Engineer: The target is an anti-sigma factor antagonist from an unclassified Kitasatospora: MFNAHMGRVGPGVVVLALEGELDYHSVVQVDEALAAVQEDGPVNVLIADCAALDYCDSTGVSALIRCYTAVQGAGGSFRIAEIPANLGRMFEITGLSSLFTCHDTVAAALKDVAAQAGDGSDEAGAAVPSELTEEGQWR

The starting nanobody is: EVQLVESGGGLVQAGESLRLSCAASGSISSALAVGWYRQPPGKQREGVAAIFSGGPTYYAESVKGRFAISKANAKNTVYLQMNSLRPEDTAVYYCKVFRDLRFYWGQGTQVTVSS

Predicted starting complex, target first:
């Protein structure tokens, strides 16, 4: 069983969470999910989360390359997180690792995206500091 | 399953501030992303702000410098501080959580900014 859970996690920031087996039976779900999210609005960054990916063959890799190509062609960037060891080795051997930006975790990818964001927004709390007190008190 | 309930909306004058809260029924400390979206009258829903796992924040250009997102993990609550409000900030504001490969939405809270 395969599921592609795609959704926006920030302005222009999309996560594609892959669950199960990405192969010739399931790659259409990825293609359809990407087309839908690009039609809905801009995709400045697409992060493929492979944490729950049980299997990925060459057909699955081709689908990820299509995601990369579609996002880059629209001016965005593509990232992969938590790639399975065997897929990572295949990317190294074939030279595809230079095509994909890879991260150990989705959290690391998101941190990198936030760090590369434009002027005036990256320092946490710098623009409007707030304090939280116990029991719903605010300062 | 995570249920989200927004509050803190209301009617304010331009230039004033408002603070939104989003109470979650489950832990948000493990969430990869928590964010705010808004739907202006007659328009599509658009992203406003996000806070990612580990604390980094990310904002839409139209709200940078005016809005601040934060969270209190011990209270399972996300906040949006909205300063220097403008009539174009009028919208239904929704909170959204990404956790455990799933997306969860709240029901929304209305913010109206009169000139």
């Amino acid at each position: 069983m395969f599921n592609a859970h795609m959704g926006r996690v920030g302005p222009g920031v999309v996560v594609l969470a892959l669950e199960g087996e990405l192969d010739y039976h399931s790659v259409v779900q990825v293609d359809e999910a990407l087309a839908a999210v690009q039609e809905d609005g801009p995709v400045n960054v697409l992060i493929a989360d492979c944490a729950a990916l049980d299997y990925c063959d060459s057909t699955g890799v081709s689908a990820l390359i299509r995601c990369y190509t579609a996002v880059q062609g629209a001016g965005g960037s593509f990232r992969i997180a938590e790639i399975p060891a065997n897929l990572g080795r295949m990317f190294e051997i074939t030279g595809l690792s230079s095509l994909f930006t890879c991260h150990d975790t989705v959290a690391a990818a998101l941190k990198d995206v936030a760090a590369q964001a434009g002027d005036g927004s990256d320092e946490a709390g710098a623009a409007v500091p707030s304090e939280l007190t116990e029991e719903g008190q605010w300062r | 399953e995570v249920q989200l309930v927004e509050s803190g909306g209301g009617l304010v004058q331009a230039g004033e501030s408002l603070r939104l809260s989003c109470a979650a029924s489950g832990s948000i400390s493990s969430a990869l992303a928590v964010g705010w979206y808004r739907q202006p009258p007659g328009k599509q829903r658009e992203g406003v702000a996000a806070i990612f796992s580990g604390g980094p924040t990310y904002y839409a250009e139209s709200v940078k410098g005016r809005f601040a997102i934060s969270k209190a993990n011990a209270k399972n609550t996300v906040y949006l501080q909205m300063n220097s409000l403008r009539p174009e900030d009028t919208a239904v504001y929704y909170c959204k959580v990404f956790r455990d490969l799933r997306f969860y939405w709240g029901q929304g809270t209305q913010v109206t900014v009169s000139s």

All structures and binding effects here are computed predictions, not measurements.

The first trial puts leucine in place of both Ser53 and Tyr58, in the binder's CDR2 loop. What happens?

Analyst: Ser53 grazes target Ala107, while Tyr58 rests against target Pro11, Val13, Val113 and Ala117. Computed binding goes up sharply, and both swaps carry forward. Leu53 settles against target Ala107, and Leu58 meets target Pro11 and Asp119. A better hydrophobic fit at the Ala107 helix may contribute, but neither swap can be credited alone.

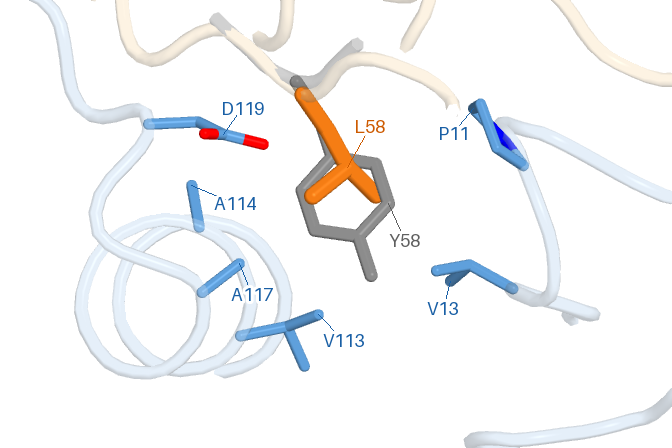
Leucine (orange) in place of Tyr58 (gray), with target residues including Pro11, Val13 and Asp119 in blue. These views use one predicted model apiece and draw its polar contacts as dashes; the text goes by what most predictions agree on, which may be fewer bonds.

Engineer: What about serine in place of both Gly55 and Leu58 in CDR2?

Analyst: Gly55 brushes target Ser121, and Leu58 contacts target Pro11 and Asp119. The pair is expected to hurt badly against the best design so far. No reliable binding position emerges, though small, polar serine would probably cover Pro11 poorly.

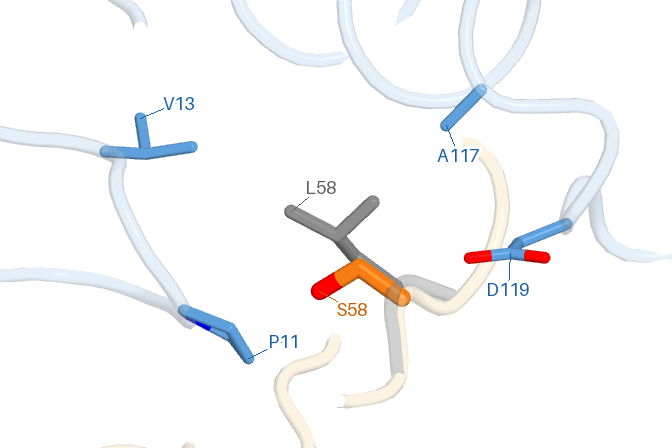
Serine in place of Leu58, overlaid on the earlier pose near target Pro11 and Asp119.

Engineer: And tryptophan in place of Ala50 with phenylalanine in place of Pro56, both in CDR2?

Analyst: Ala50 lightly touches target Val9, Gly10 and Pro11, and Pro56 leans on target Lys111. Computed binding goes down steeply. The binder cannot be placed with confidence; perhaps two large rings exceed the available room.

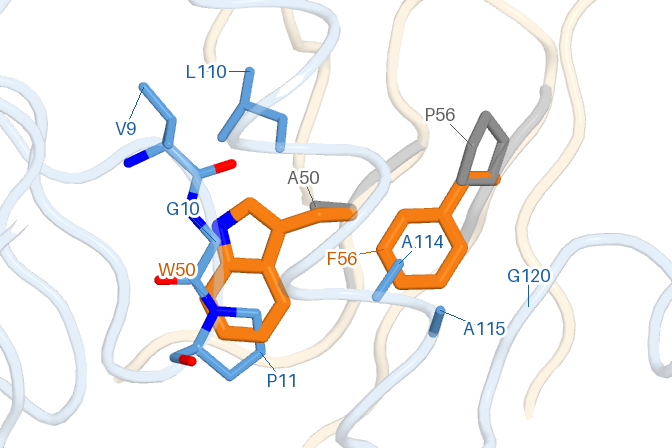
Tryptophan and phenylalanine in place of Ala50 and Pro56, overlaid on the earlier pose near target Val9, Pro11 and Ala114.

Engineer: How does serine in place of Thr57 in CDR2 fare, with alanine in place of Phe98 in CDR3?

Analyst: Thr57 hydrogen-bonds to the backbone of target Asp119, and Phe98 covers target Val9 and Val15. This trial is expected to hurt greatly. The binder shifts, both new residues make only faint contact, and its framework Tyr37 loses a hydrogen bond to the target's Val9 backbone. Uncovering the hydrophobic valines is a plausible cost, as are the lost bonds.

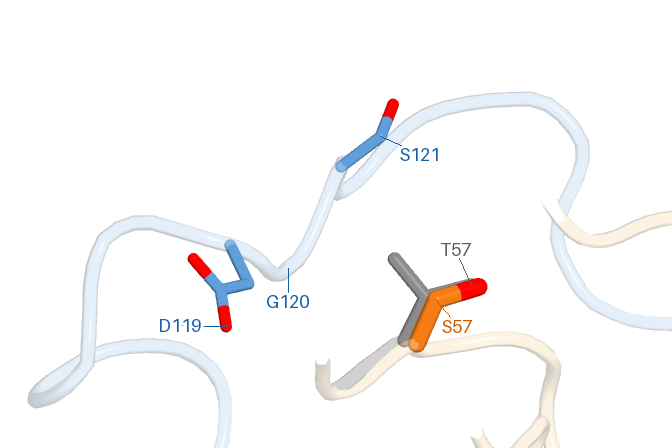
Serine in place of Thr57, with target Asp119, Gly120 and Ser121.

Engineer: Suppose CDR2 takes leucine in place of Gly55 and histidine in place of Leu58?

Analyst: Gly55 skims target Ser121, while Leu58 lies against target Pro11 and Asp119. Computed binding goes far down, with no dependable arrangement. The loop may need glycine's flexibility, or histidine may be too polar beside Pro11.

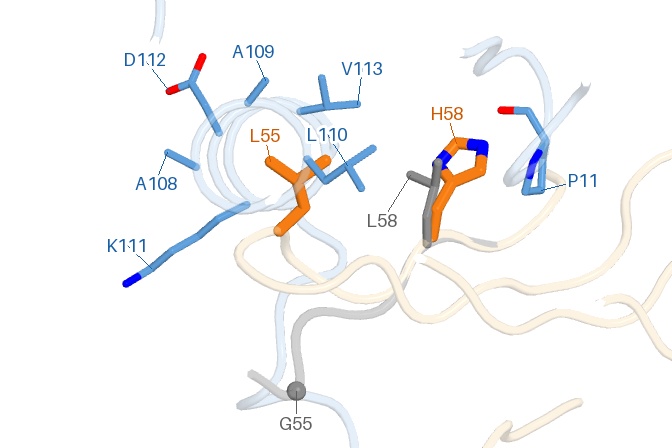
Leucine and histidine in place of Gly55 and Leu58, overlaid on the earlier pose near target Pro11, Leu110 and Lys111.

Engineer: What of phenylalanine in place of Tyr59 in CDR2, and leucine in place of Arg102 in CDR3?

Analyst: Tyr59 contacts target Asp119 and hydrogen-bonds to it through its own backbone; Arg102 just reaches target His5. These swaps are expected to hurt severely, and the complex becomes uncertain. Phenylalanine could keep a backbone bond, so the contacts don't explain the loss.

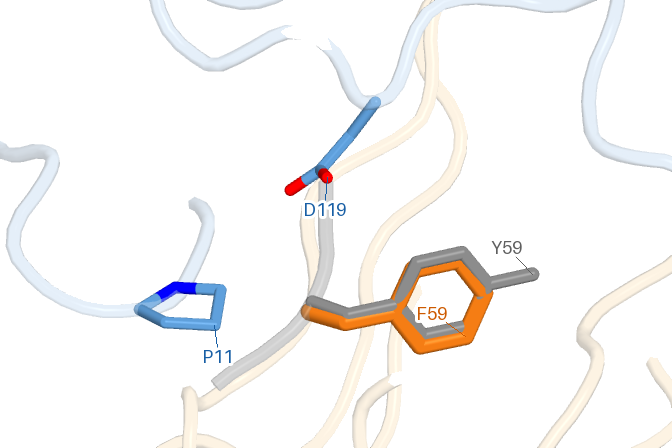
Phenylalanine in place of Tyr59, overlaid on the earlier pose near target Pro11 and Asp119.

Engineer: How about valine in place of Pro56 in CDR2, with aspartate in place of Phe103 in CDR3?

Analyst: Pro56 meets target Lys111, and Phe103 lies along target Met6, Gly7 and Val9. Computed binding goes down heavily, leaving no trustworthy contacts to inspect. Proline's rigid ring may help shape CDR2, but the two effects can't be separated.

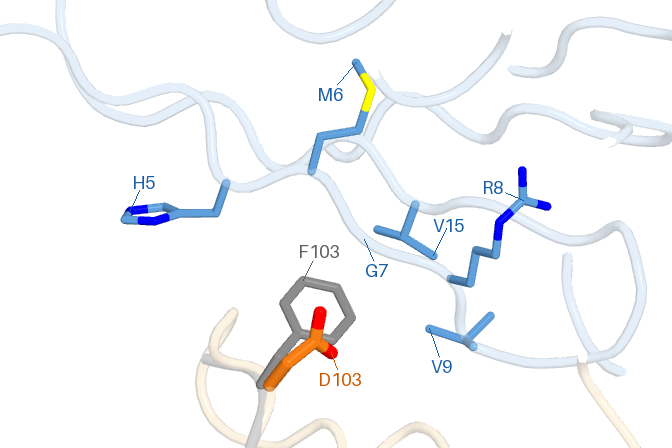
Aspartate in place of Phe103, overlaid on the earlier pose near target Met6, Gly7 and Val9.

Engineer: And asparagine in place of both Thr57 and Phe103?

Analyst: Thr57 bonds to the target's Asp119 backbone, while Phe103 covers target Met6, Gly7 and Val9. Together the swaps are expected to hurt a great deal. The binder's placement is unresolved. Threonine's branched side chain favors an extended backbone, and losing that support is one possible cause.

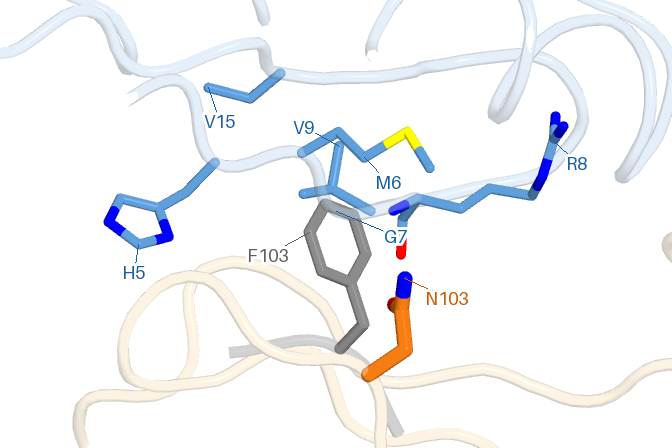
Asparagine in place of Phe103, with target Met6, Gly7 and Val9.

Engineer: What comes of isoleucine in place of Leu101 and glutamate in place of Phe103, both in CDR3?

Analyst: Leu101 grazes target His5, Ala17, Glu19, Asp49 and Ala52, and Phe103 rests on target Met6, Gly7 and Val9. Computed binding goes up, making this the best design so far, with both swaps kept. Ile101 sits against target His5, while Glu103 only brushes target Gly7 and Arg8. The binder shifts: its Phe98 gains target Gly7, its Leu32 trades target Ala107 for Leu110, and its Tyr37 lets go of target Arg8. This reseating may explain the gain, and the ring at binder position 103 appears dispensable here.

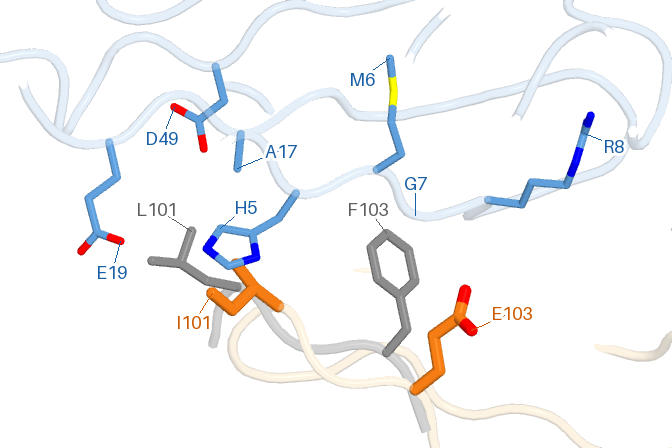
Isoleucine and glutamate in place of Leu101 and Phe103, with target His5, Gly7 and Arg8.

Engineer: From there, what about alanine in place of Pro56 and threonine in place of Ile101?

Analyst: Pro56 contacts target Lys111, and Ile101 target His5. The combination is expected to hurt markedly. The binder sits differently, with Ala56 against target Tyr68 and Thr101 lacking a steady partner. A looser CDR2 or a more polar CDR3 could undo the earlier fit.

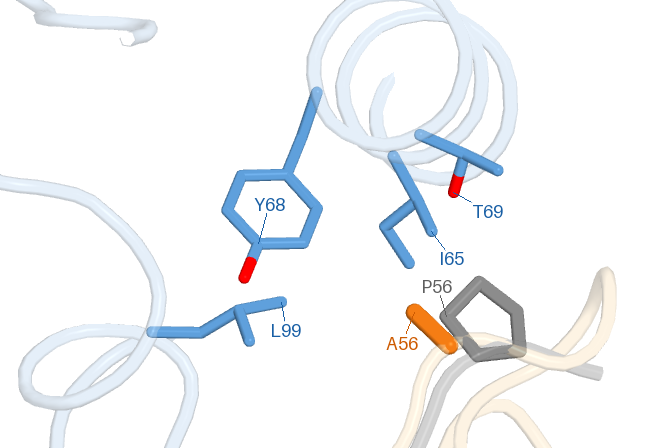
Alanine in place of Pro56, with the old binder overlaid on the new pose near target Ile65, Tyr68 and Thr69.

Engineer: And lysine in place of Phe52 with isoleucine in place of Thr57, both in CDR2?

Analyst: Phe52 bridges target Val9, Leu110 and Ala114, the last of which Thr57 now grazes. Computed binding goes down sharply, and no convincing complex forms. A charge probably suits this hydrophobic patch between strand and helix poorly, though the isoleucine may share the blame.

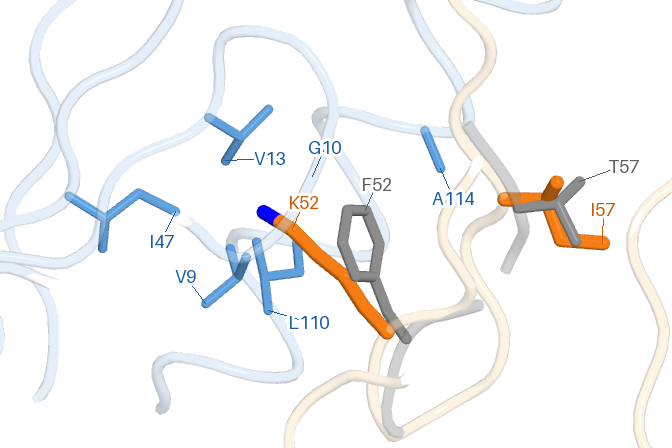
Lysine and isoleucine in place of Phe52 and Thr57, overlaid on the earlier pose near target Val9, Leu110 and Ala114.

Engineer: What happens with alanine in place of Thr57 and leucine back in place of Ile101?

Analyst: Thr57 lightly meets target Ala114, and Ile101 presses on target His5. This is expected to hurt substantially. The binder moves, bringing Ala57 to target Ala124 and Leu101 to target Ala17. Both swaps remove branching next to the backbone, which may have steadied the loops.

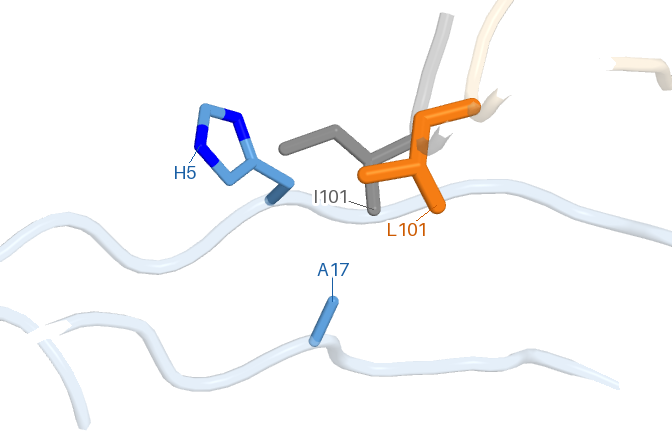
Leucine in place of Ile101, with target His5 and Ala17.

Engineer: How does isoleucine in place of Leu32 in CDR1 do, with valine in place of Leu58?

Analyst: Leu32 lies on target Val106 and Leu110, and Leu58 on target Pro11. Computed binding goes down by a wide margin. In the shifted complex, Ile32 hardly reaches those helix residues and Val58 meets target Ala114 instead. Both remain hydrophobic, suggesting that shape and reach matter.

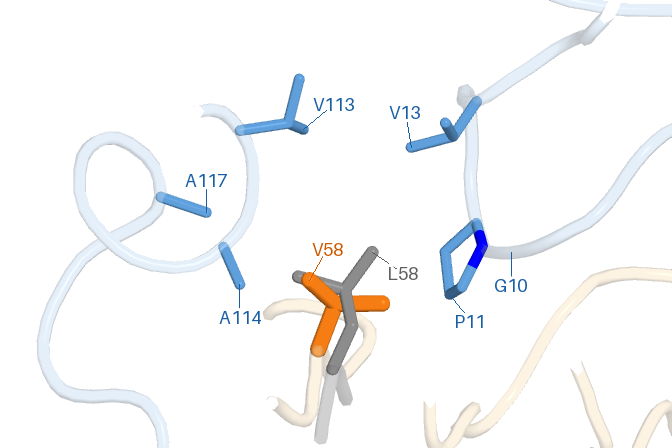
Valine in place of Leu58, with target Pro11, Val13 and Ala114.

Engineer: What about serine in place of Pro56 and leucine in place of Phe98?

Analyst: Pro56 touches target Lys111, while Phe98 covers target Gly7 and Val9. The trial is expected to hurt badly, and it yields no credible placement. Serine may loosen CDR2, and leucine may cover the strand at Gly7 less well than a flat ring.

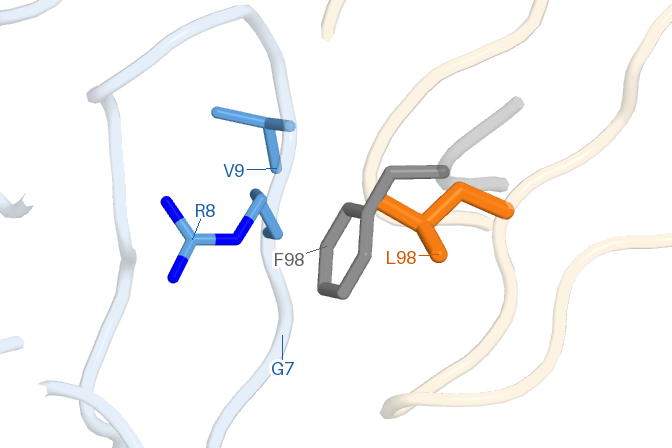
Leucine in place of Phe98, with target Gly7, Arg8 and Val9.

Engineer: And tyrosine in place of Phe52, again with leucine in place of Phe98?

Analyst: Both rings contact target Val9, with Phe52 also on target Leu110 and Ala114, and Phe98 on target Gly7. Computed binding goes down steeply, and the geometry is uncertain. Tyrosine's hydroxyl could be costly to bury, but Leu98 alone might account for the loss.

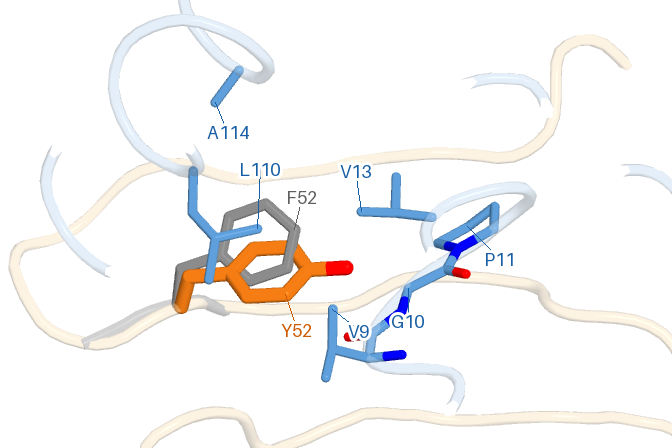
Tyrosine in place of Phe52, overlaid on the earlier pose near target Val9, Leu110 and Ala114.

Engineer: What does asparagine in place of Leu32 do, with lysine in place of Phe52?

Analyst: Leu32 and Phe52 together cover target Val9, Val106, Leu110 and Ala114. These swaps are expected to hurt severely. The binder finds no clear seat, plausibly because polar side chains would shed water here without gaining hydrogen-bond partners.

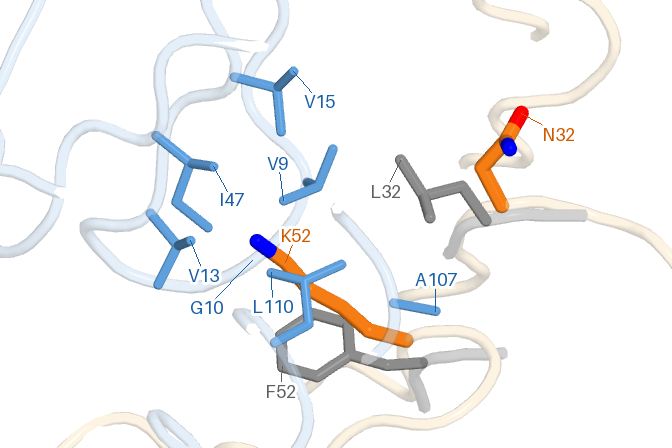
Asparagine and lysine in place of Leu32 and Phe52, overlaid on the earlier pose near target Val9, Ala107 and Leu110.

Engineer: Which design ranks best overall?

Analyst: The ninth trial's, carrying Leu53, Leu58, Ile101 and Glu103. Its computed binding is far above the start's, and its interface is confidently predicted: EVQLVESGGGLVQAGESLRLSCAASGSISSALAVGWYRQPPGKQREGVAAIFLGGPTLYAESVKGRFAISKANAKNTVYLQMNSLRPEDTAVYYCKVFRDIREYWGQGTQVTVSS

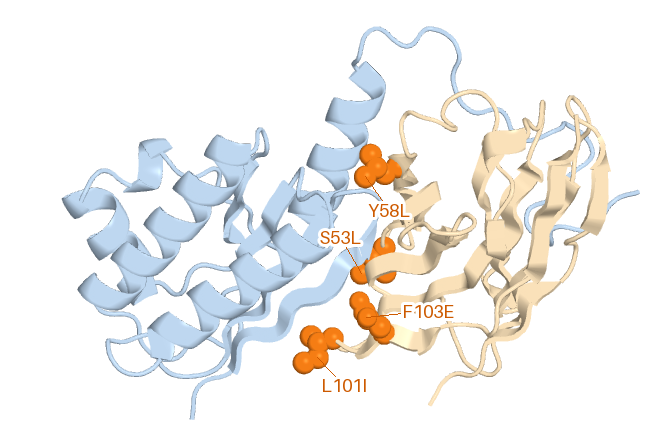
The final complex, with the target pale blue, the binder pale orange and side chains that differ from the start as orange spheres.

Engineer: So what does this target want from a binder?

Analyst: The predictions favor hydrophobic cover across its strands and neighboring helix. That means phenylalanines at binder positions 52 and 98 around target Val9, leucine at 32 against target Val106 and Leu110, leucine at 58 on target Pro11, and isoleucine at 101 on target His5. Binder Tyr37 and Lys96 add hydrogen bonds to the target backbone at Gly10 and Arg8.

They also favor keeping the binder's rigid Pro56 by target Lys111, and Thr57 beside it, while position 103 can take glutamate, at least alongside Ile101. They disfavor polar or charged residues on the hydrophobic patch, smaller side chains at 98, and added bulk at 50, 55 or 56, and even similar side chains are not safe substitutes. Every trial pairs two swaps, so each single-position preference remains an inference.